Side-chain changes in a minibinder against an AsnC-type protein

The target was an HTH asnC-type domain-containing protein from Gammaproteobacteria. Its binding site consisted of a helix, a neighbouring strand and several loop residues, and the binder was a miniprotein of 92 residues.

Target sequence: MNALDKFDLNILRLLQQDATFSNAQLSERVNLSPSQCHRRVKRLEQEGFIHHYVALLDHRKLGISVHAVVIIKVRDVSREAKETFKRQIQHYDLVTECWAIAGDKDVMLKIVAPSLEVYSDFLSEQILSMPNVASAESYLLLDNMKYTTEVPIQP

Starting binder sequence: GRFKFGMNASPNHFTFDPDEAKEFHDLFIKEEGLENVDANSPEFKAAARKFAEKVADDVFEDVPDSPAARTTKRLFVHTLASVFVRLGRERQ

Predicted starting complex, target first:
């Protein structure tokens, strides 16, 4: 069954906010028994509606002070060149997201780094050295005005 | 200015063109007489930064001064200087 019922949707909303809710805590909030919550959470995991669980870390406390977006124009748009670029990007721990984008440019990277020097060295040594990079636009992200991992879930 | 090709800037970002960086590198080597200087040497690295600063002065010429623009310009200088050193190593 691809359809989720209202109880499933409420469980997902709650778990997006705090995945440490016990089945007892979930049951109180969604008006199901703890055993019903347990079975539903397991089904949501098994069916892939819940992909996996991660901790969200405080980047500043961990010394990650640089957040940047790089917009790339590539020279070669062939499938083979795209797959090569995709494989290279997997090796770069500083790249937290890589998107093919629609429009005038081709790729968006989200990059984190502990300092401007580390970011600059990464950009110059790894990104700008790639033969398929025709141009790169570097945007420093200054003020984090909103961040959430939650997606809107409609009943 | 003298270095305004496809590289440009605003207070919050810059555009970097690797082909133009290579052209600037060739000019840097010629003007500073660095053809026979080890790219890993402190002399080469200092010259690369100094030349990158000259390029950045032109690229940021019309950018109004602000804390963000100074940070962006500093990042551009570091990036271009690092590219000059990398290209110097590859040439040698």
């Amino acid at each position: 069954m691809n359809a989720l019922d209202k109880f499933d949707l409420n469980i997902l909303r709650l778990l997006q906010q705090d995945a440490t809710f016990s089945n007892a805590q979930l049951s109180e909030r969604v008006n199901l028994s703890p055993s019903q919550c347990h079975r539903r959470v397991k089904r949501l995991e098994q069916e892939g509606f819940i992909h996996h669980y991660v901790a969200l870390l405080d980047h500043r406390k961990l010394g990650i002070s640089v957040h940047a977006v790089v917009i790339i124009k590539v020279r070669d748009v062939s499938r083979e060149a795209k797959e090569t670029f995709k494989r290279q990007i997997q090796h770069y721990d500083l790249v937290t997201e890589c998107w093919a984008i629609a429009g005038d440019k081709d790729v968006m990277l989200k990059i984190v780094a502990p300092s401007l020097e580390v970011y600059s060295d990464f950009l110059s040594e790894q990104i700008l050295s790639m033969p398929n990079v025709a141009s790169a636009e570097s945007y420093l992200l200054l003020d984090n005005m909103k961040y959430t991992t939650e997606v809107p879930i409609q009943p | 200015g003298r270095f305004k090709f496809g590289m440009n800037a605003s207070p919050n970002h810059f555009t970097f063109d690797p082909d133009e960086a290579k052209e600037f590198h060739d000019l840097f080597i010629k003007e500073e007489g660095l053809e026979n200087v080890d790219a890993n040497s402190p002399e080469f690295k200092a010259a690369a930064r100094k030349f990158a600063e000259k390029v950045a002065d032109d690229v940021f010429e019309d950018v109004p001064d602000s804390p963000a623009a100074r940070t962006t310009k500093r990042l551009f200088v570091h990036t271009l200087a690092s590219v000059f050193v990398r290209l110097g190593r590859e040439r040698q």

All structures and changes in binding described here were computed, and none was measured in the laboratory.

In the starting model, the binder's second strand paired with the target strand, with backbone hydrogen bonds from Phe14 to target Ser138 and from Phe16 to target Ala136. The binder's third helix, from Leu75 to Arg89, lay along the target helix around Ser120 and Ser124. Salt bridges joined binder Asp19 to target Arg75 and binder Arg89 to target Glu125. Each variant was made from, and compared with, the best design up to that point, called the parent sequence.

In terms of predicted binding, T71M was neither a gain nor a loss relative to the parent sequence. Thr71, in the binder's third helix, only grazed target Leu116 and Leu140, whereas the longer methionine packed against both. A nonpolar side chain suits a pair of leucines, but the added contact brought no evident benefit, and threonine was retained.

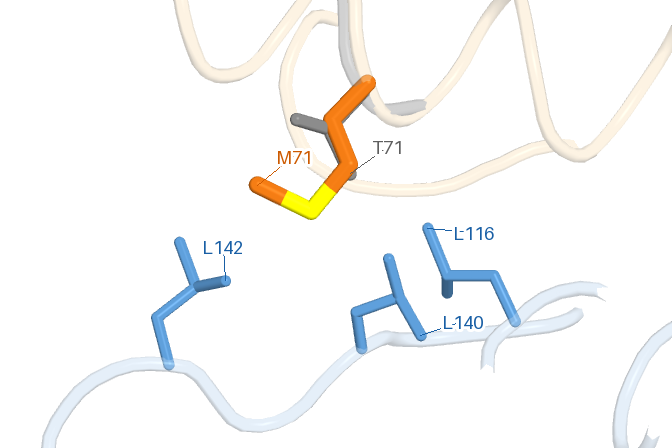
T71M is shown beside target Leu116, Leu140 and Leu142, with the old side chain in gray, the new one in orange and target residues in blue. Dashes in these pictures mark polar contacts in a single prediction; the text goes by what most predictions agree on, which may be fewer bonds.

With T79Q in place, predicted binding fell sharply. Thr79, in the third helix, had hydrogen-bonded to target Ser120 through both backbone and side chain while resting against Leu123. The variant could not be placed reliably on the target, so its contacts were unknown. Glutamine can also form hydrogen bonds, but it was probably a poor fit where a short, branched residue had sat between the helices. The change was discarded.

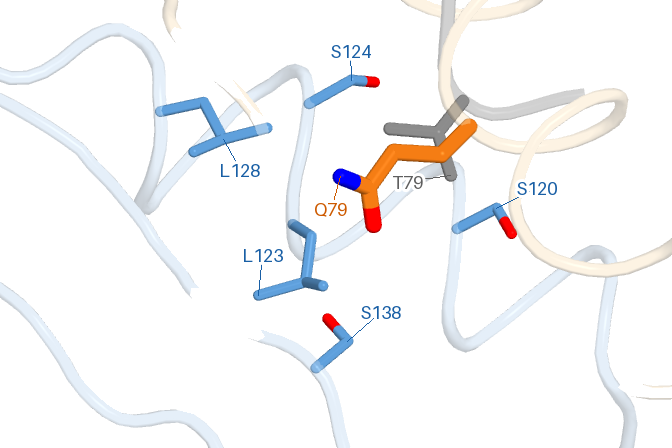
T79Q is shown with target Ser120, Leu123, Ser124, Leu128 and Ser138.

The next variant combined H13Y and S82M, and its modelled binding worsened. In the parent sequence, His13 of the second strand lay against target Tyr139, and Ser82 of the third helix hydrogen-bonded to target Asp121. Both replacements added bulk, and methionine lacks the serine hydroxyl. The model gave no trustworthy arrangement for the complex, however, and the loss could not be assigned to either change. Neither was kept.

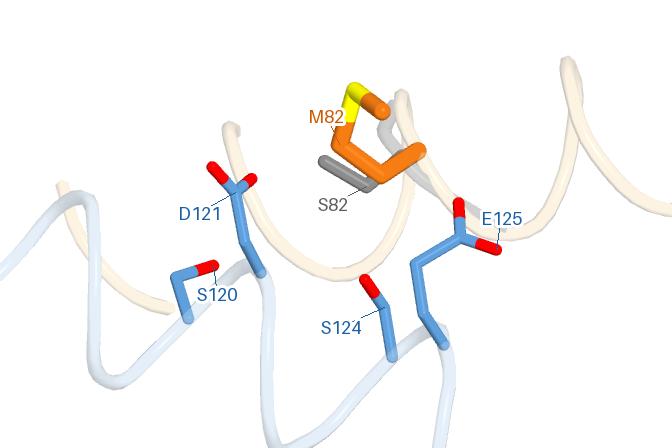
S82M is shown with target Ser120, Asp121, Ser124 and Glu125.

In computed binding, F16M was an improvement over the parent sequence. Methionine did what phenylalanine had done at this strand position, packing against target Leu128 and keeping the backbone hydrogen bond to Ala136. The differences appeared elsewhere: binder Pro18 now met target Leu128 and Val133, and binder His78 met target Glu117. A flexible side chain may have let the surfaces settle together more closely than the rigid ring had allowed. This variant became the parent sequence.

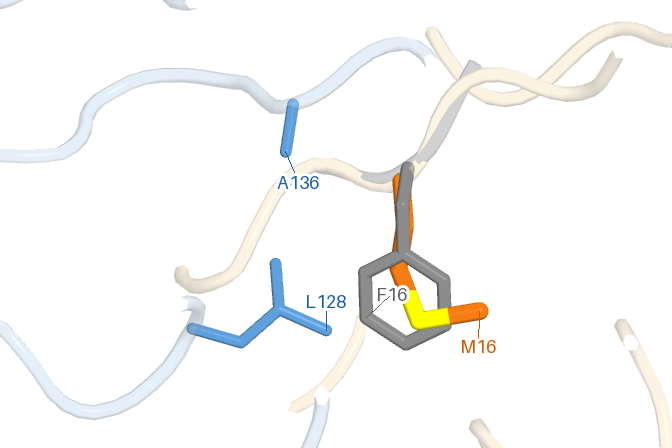
F16M is shown with target Leu128 and Ala136.

Once S82G was introduced, predicted binding rose substantially. In the current parent sequence, Ser82 no longer hydrogen-bonded to target Asp121 and made only glancing contact with it and with Ser124 and Glu125. Glycine remained in light contact with Ser124 and Glu125, so the contacts did not explain the gain. Although glycine usually destabilizes a helix, removing a side chain here may have eased the approach to the target helix. The change was carried forward.

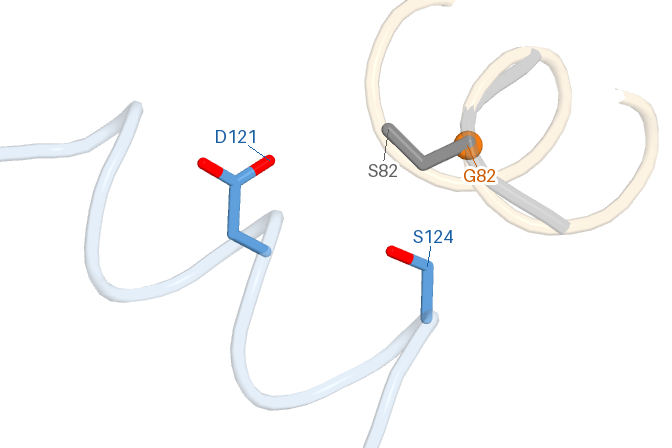
S82G is shown with target Asp121 and Ser124.

For R86N, the result was a severe worsening of modelled binding. Arg86, in the third helix, had hydrogen-bonded to the backbone of target Ser124 and lain along Glu125 and Ser129. Asparagine preserved the hydrogen bond but lost the packing, and the salt bridge from binder Arg89 to target Glu125 also disappeared. The reach of arginine, and perhaps its positive charge beside a glutamate, seemed to matter. Arg86 stayed.

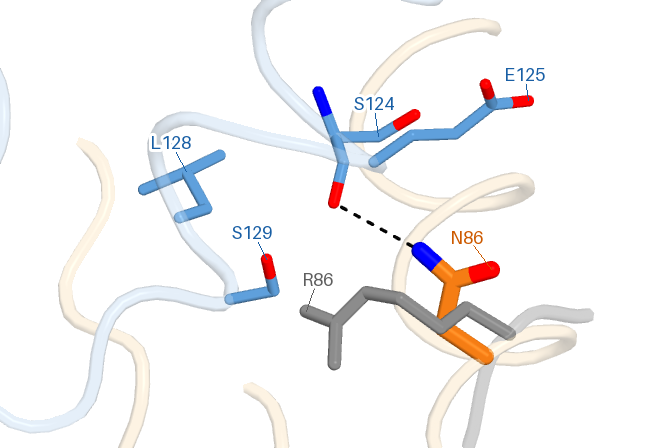
R86N is shown with target Ser124, Glu125, Leu128 and Ser129.

In terms of predicted binding, H78E together with T79S was a long step backward. In the parent's third helix, His78 touched target Ser120 and hydrogen-bonded to Asp121, while Thr79 bonded to target Ser120 and packed against Leu123 and Ser124. The variant's position on the target was uncertain. Glutamate would have brought a negative charge near Asp121, and serine would have removed a methyl group available for packing. Either could have contributed, and both were rejected.

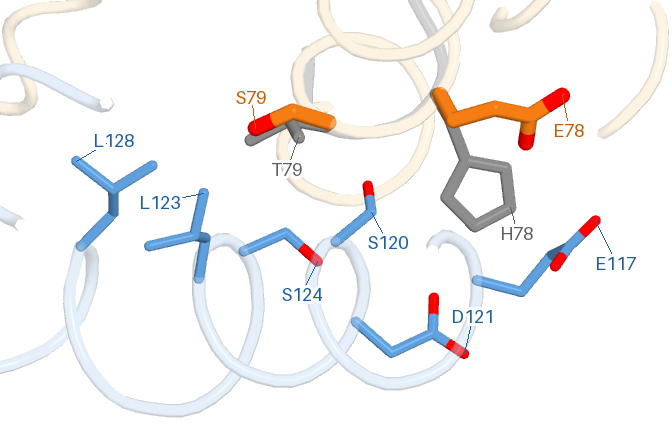
H78E and T79S are shown, with the variant overlaid on the parent's pose, beside target Glu117, Ser120, Asp121, Leu123, Ser124 and Leu128.

With T79S and V83Y in place, computed binding dropped steeply. Val83, one helical turn beyond Thr79, had fitted against target Ser124 and Leu128, in a space that may have been too small for tyrosine. Again no dependable complex emerged. Because T79S occurred in this variant and the previous one but never alone, its share of the losses remained unresolved. The parent sequence was unchanged.

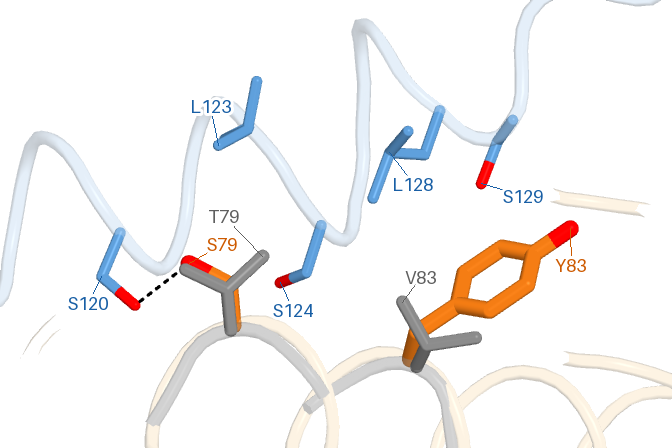
T79S and V83Y are shown with target Ser120, Leu123, Ser124, Leu128 and Ser129.

The change M16F restored the original strand residue, and predicted binding worsened greatly. Phenylalanine retained the packing against target Leu128 and the backbone bond to Ala136, but binder Pro18 lost its contact with Leu128. This mirrored the earlier comparison, now with Gly82 present, and supported the inference that methionine helped by accommodating its neighbours. Met16 was kept.

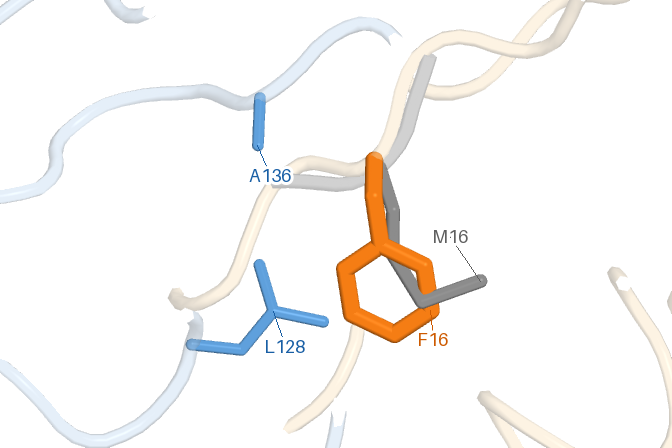
M16F is shown with target Leu128 and Ala136.

In modelled binding, the pair H13G and P18T was an advance on the parent sequence. Gly13 gave up the packing of histidine against target Tyr139 and only skimmed that residue and Ser138. In the binder's first helix, Pro18 had rested on target Leu128 and Val133. Thr18 instead packed against Val133 and Ala134, hydrogen-bonded to their backbones and to target Arg75, and paired its own backbone with that of Ala134. Binder Arg86 also gained a hydrogen bond to the backbone of target Leu128.

Proline has neither a backbone NH nor a hydroxyl, and threonine supplies both, which made P18T a plausible source of the gain. The changes were not tested separately, however, and both entered the parent sequence.

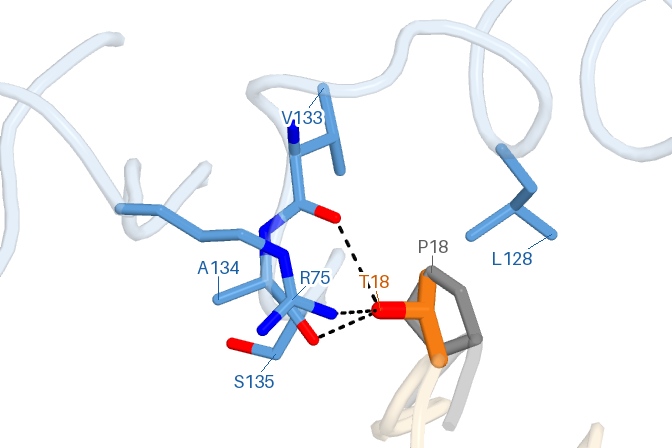
P18T is shown with target Arg75, Leu128, Val133, Ala134 and Ser135.

With N12Q in place, predicted binding stayed about level. Asn12, in a binder loop just before the second strand, formed a backbone hydrogen bond with target Leu140, and glutamine did the same. Lengthening the side chain would not be expected to alter a bond between main chains. Asparagine was retained.

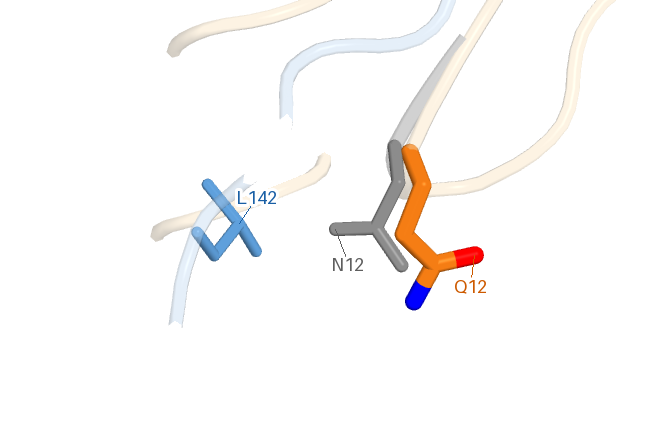
N12Q is shown with target Leu142.

When F14T was examined, computed binding worsened. Threonine maintained the backbone pairing with target Ser138 but lost the packing that the phenyl ring had provided against the same residue. Threonine generally favors strands, so the result suggested that this position also needed a side chain large enough to cover the target surface. Phe14 remained.

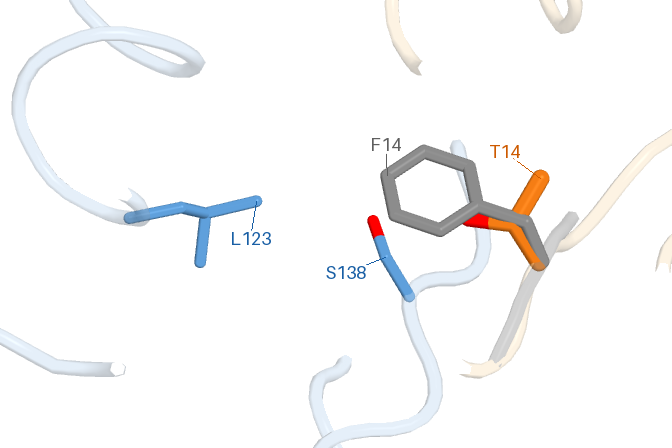
F14T is shown with target Leu123 and Ser138.

As to predicted binding, D17H combined with D19K was a step backward. Asp17, in the second strand, had scarcely reached target Ala134 and Ser135, whereas histidine packed against Ser135. In the first helix, Lys19 lost the salt bridge that aspartate had made with target Arg75 and hardly contacted it. Placing like charges near each other probably outweighed any benefit of the new packing, although neither change was isolated. Both were dropped.

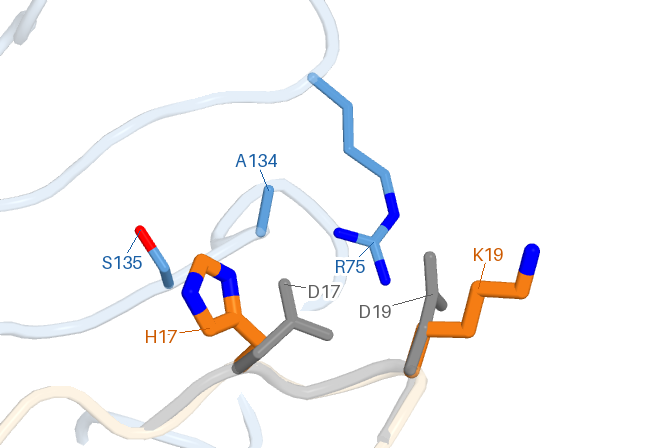
D17H and D19K are shown with target Arg75, Ala134 and Ser135.

After G13N was introduced, modelled binding was essentially unchanged. Asparagine packed against target Tyr139, which glycine had only brushed, but neighbouring binder Asn12 lost its backbone bond to target Leu140. The effects may have cancelled, or both may have been minor at this end of the strand. Gly13 was retained.

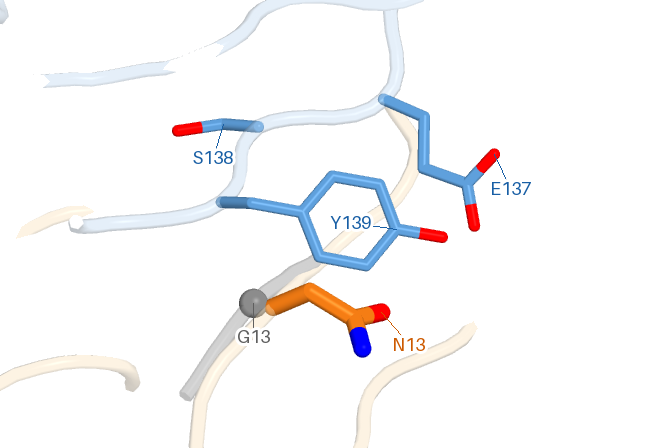
G13N is shown with target Glu137, Ser138 and Tyr139.

In the case of N12F, predicted binding held. The loop residue exchanged its backbone hydrogen bond with target Leu140 for nonpolar packing against Leu142. Taken with N12Q, this indicated a position that tolerated quite different side chains without a clear preference. The parent sequence stood.

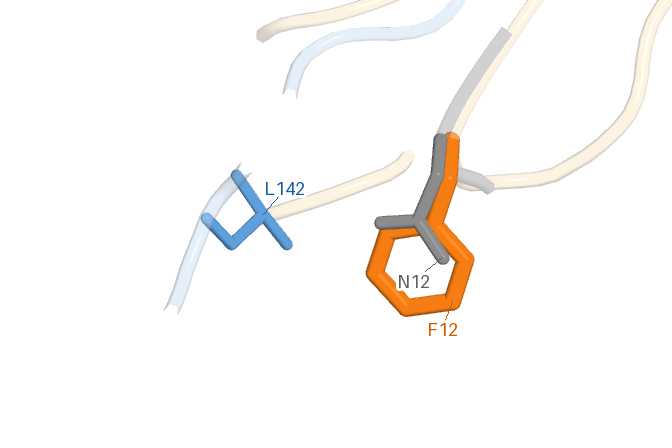
N12F is shown with target Leu142.

In terms of computed binding, F14S together with D19E was a large setback. Ser14 kept the backbone bond to target Ser138 but lost the ring's packing, as Thr14 had, while Glu19 preserved the salt bridge with target Arg75. Loss of the ring was therefore the likelier cause, although a cost from the longer acidic side chain could not be excluded. Neither change was adopted.

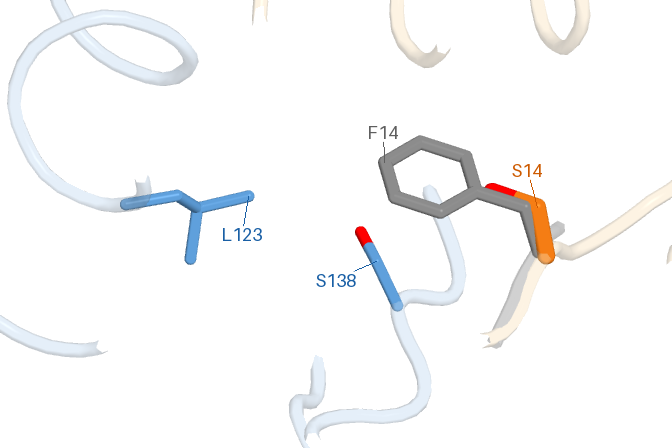
F14S is shown with target Leu123 and Ser138.

The best design overall carried H13G, F16M, P18T and S82G. Its predicted binding was far better than that of the starting design, and its interface was modelled with confidence.

Final binder sequence: GRFKFGMNASPNGFTMDTDEAKEFHDLFIKEEGLENVDANSPEFKAAARKFAEKVADDVFEDVPDSPAARTTKRLFVHTLAGVFVRLGRERQ

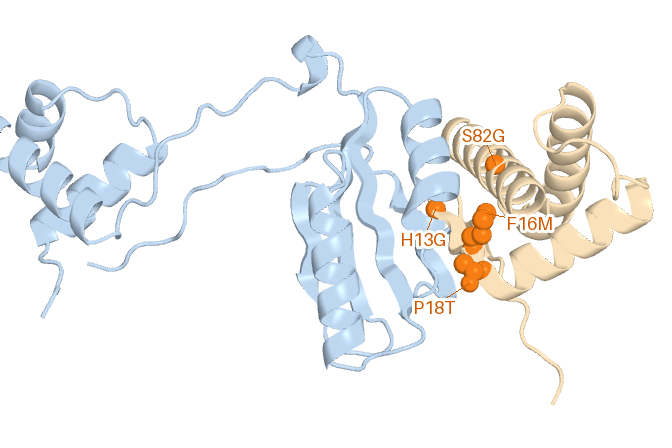
The whole final complex is shown with the target in pale blue, the binder in pale orange and the side chains that differ from the start as orange spheres.

The predictions favored a binder that paired with the target strand while laying a helix closely against the target helix. Along the strand, they preferred the large ring of binder Phe14 against target Ser138 and the flexible, nonpolar Met16 against target Leu128. Just beyond it, they favored the hydrogen-bonding Thr18 beside target Val133 and Ala134, though only tested along with Gly13, and an acidic residue at binder position 19 facing target Arg75.

Along the binder helix, the favored pattern was glycine at position 82, the compact Thr79 against target Ser120 and Leu123, and the long, basic Arg86 beside target Glu125. Binder Leu75, His78 and Val83 supplied further packing and Arg89 a salt bridge, although none was varied alone. Added packing at binder positions 12, 13 and 71 made little predicted difference. The models argued against small residues at binder position 14, phenylalanine at 16, glutamine at 79 and a short side chain at 86. Less certainly, because the evidence came from paired changes, they also disfavored positive charge near target Arg75, negative charge near target Asp121 and extra bulk at binder positions 82 and 83.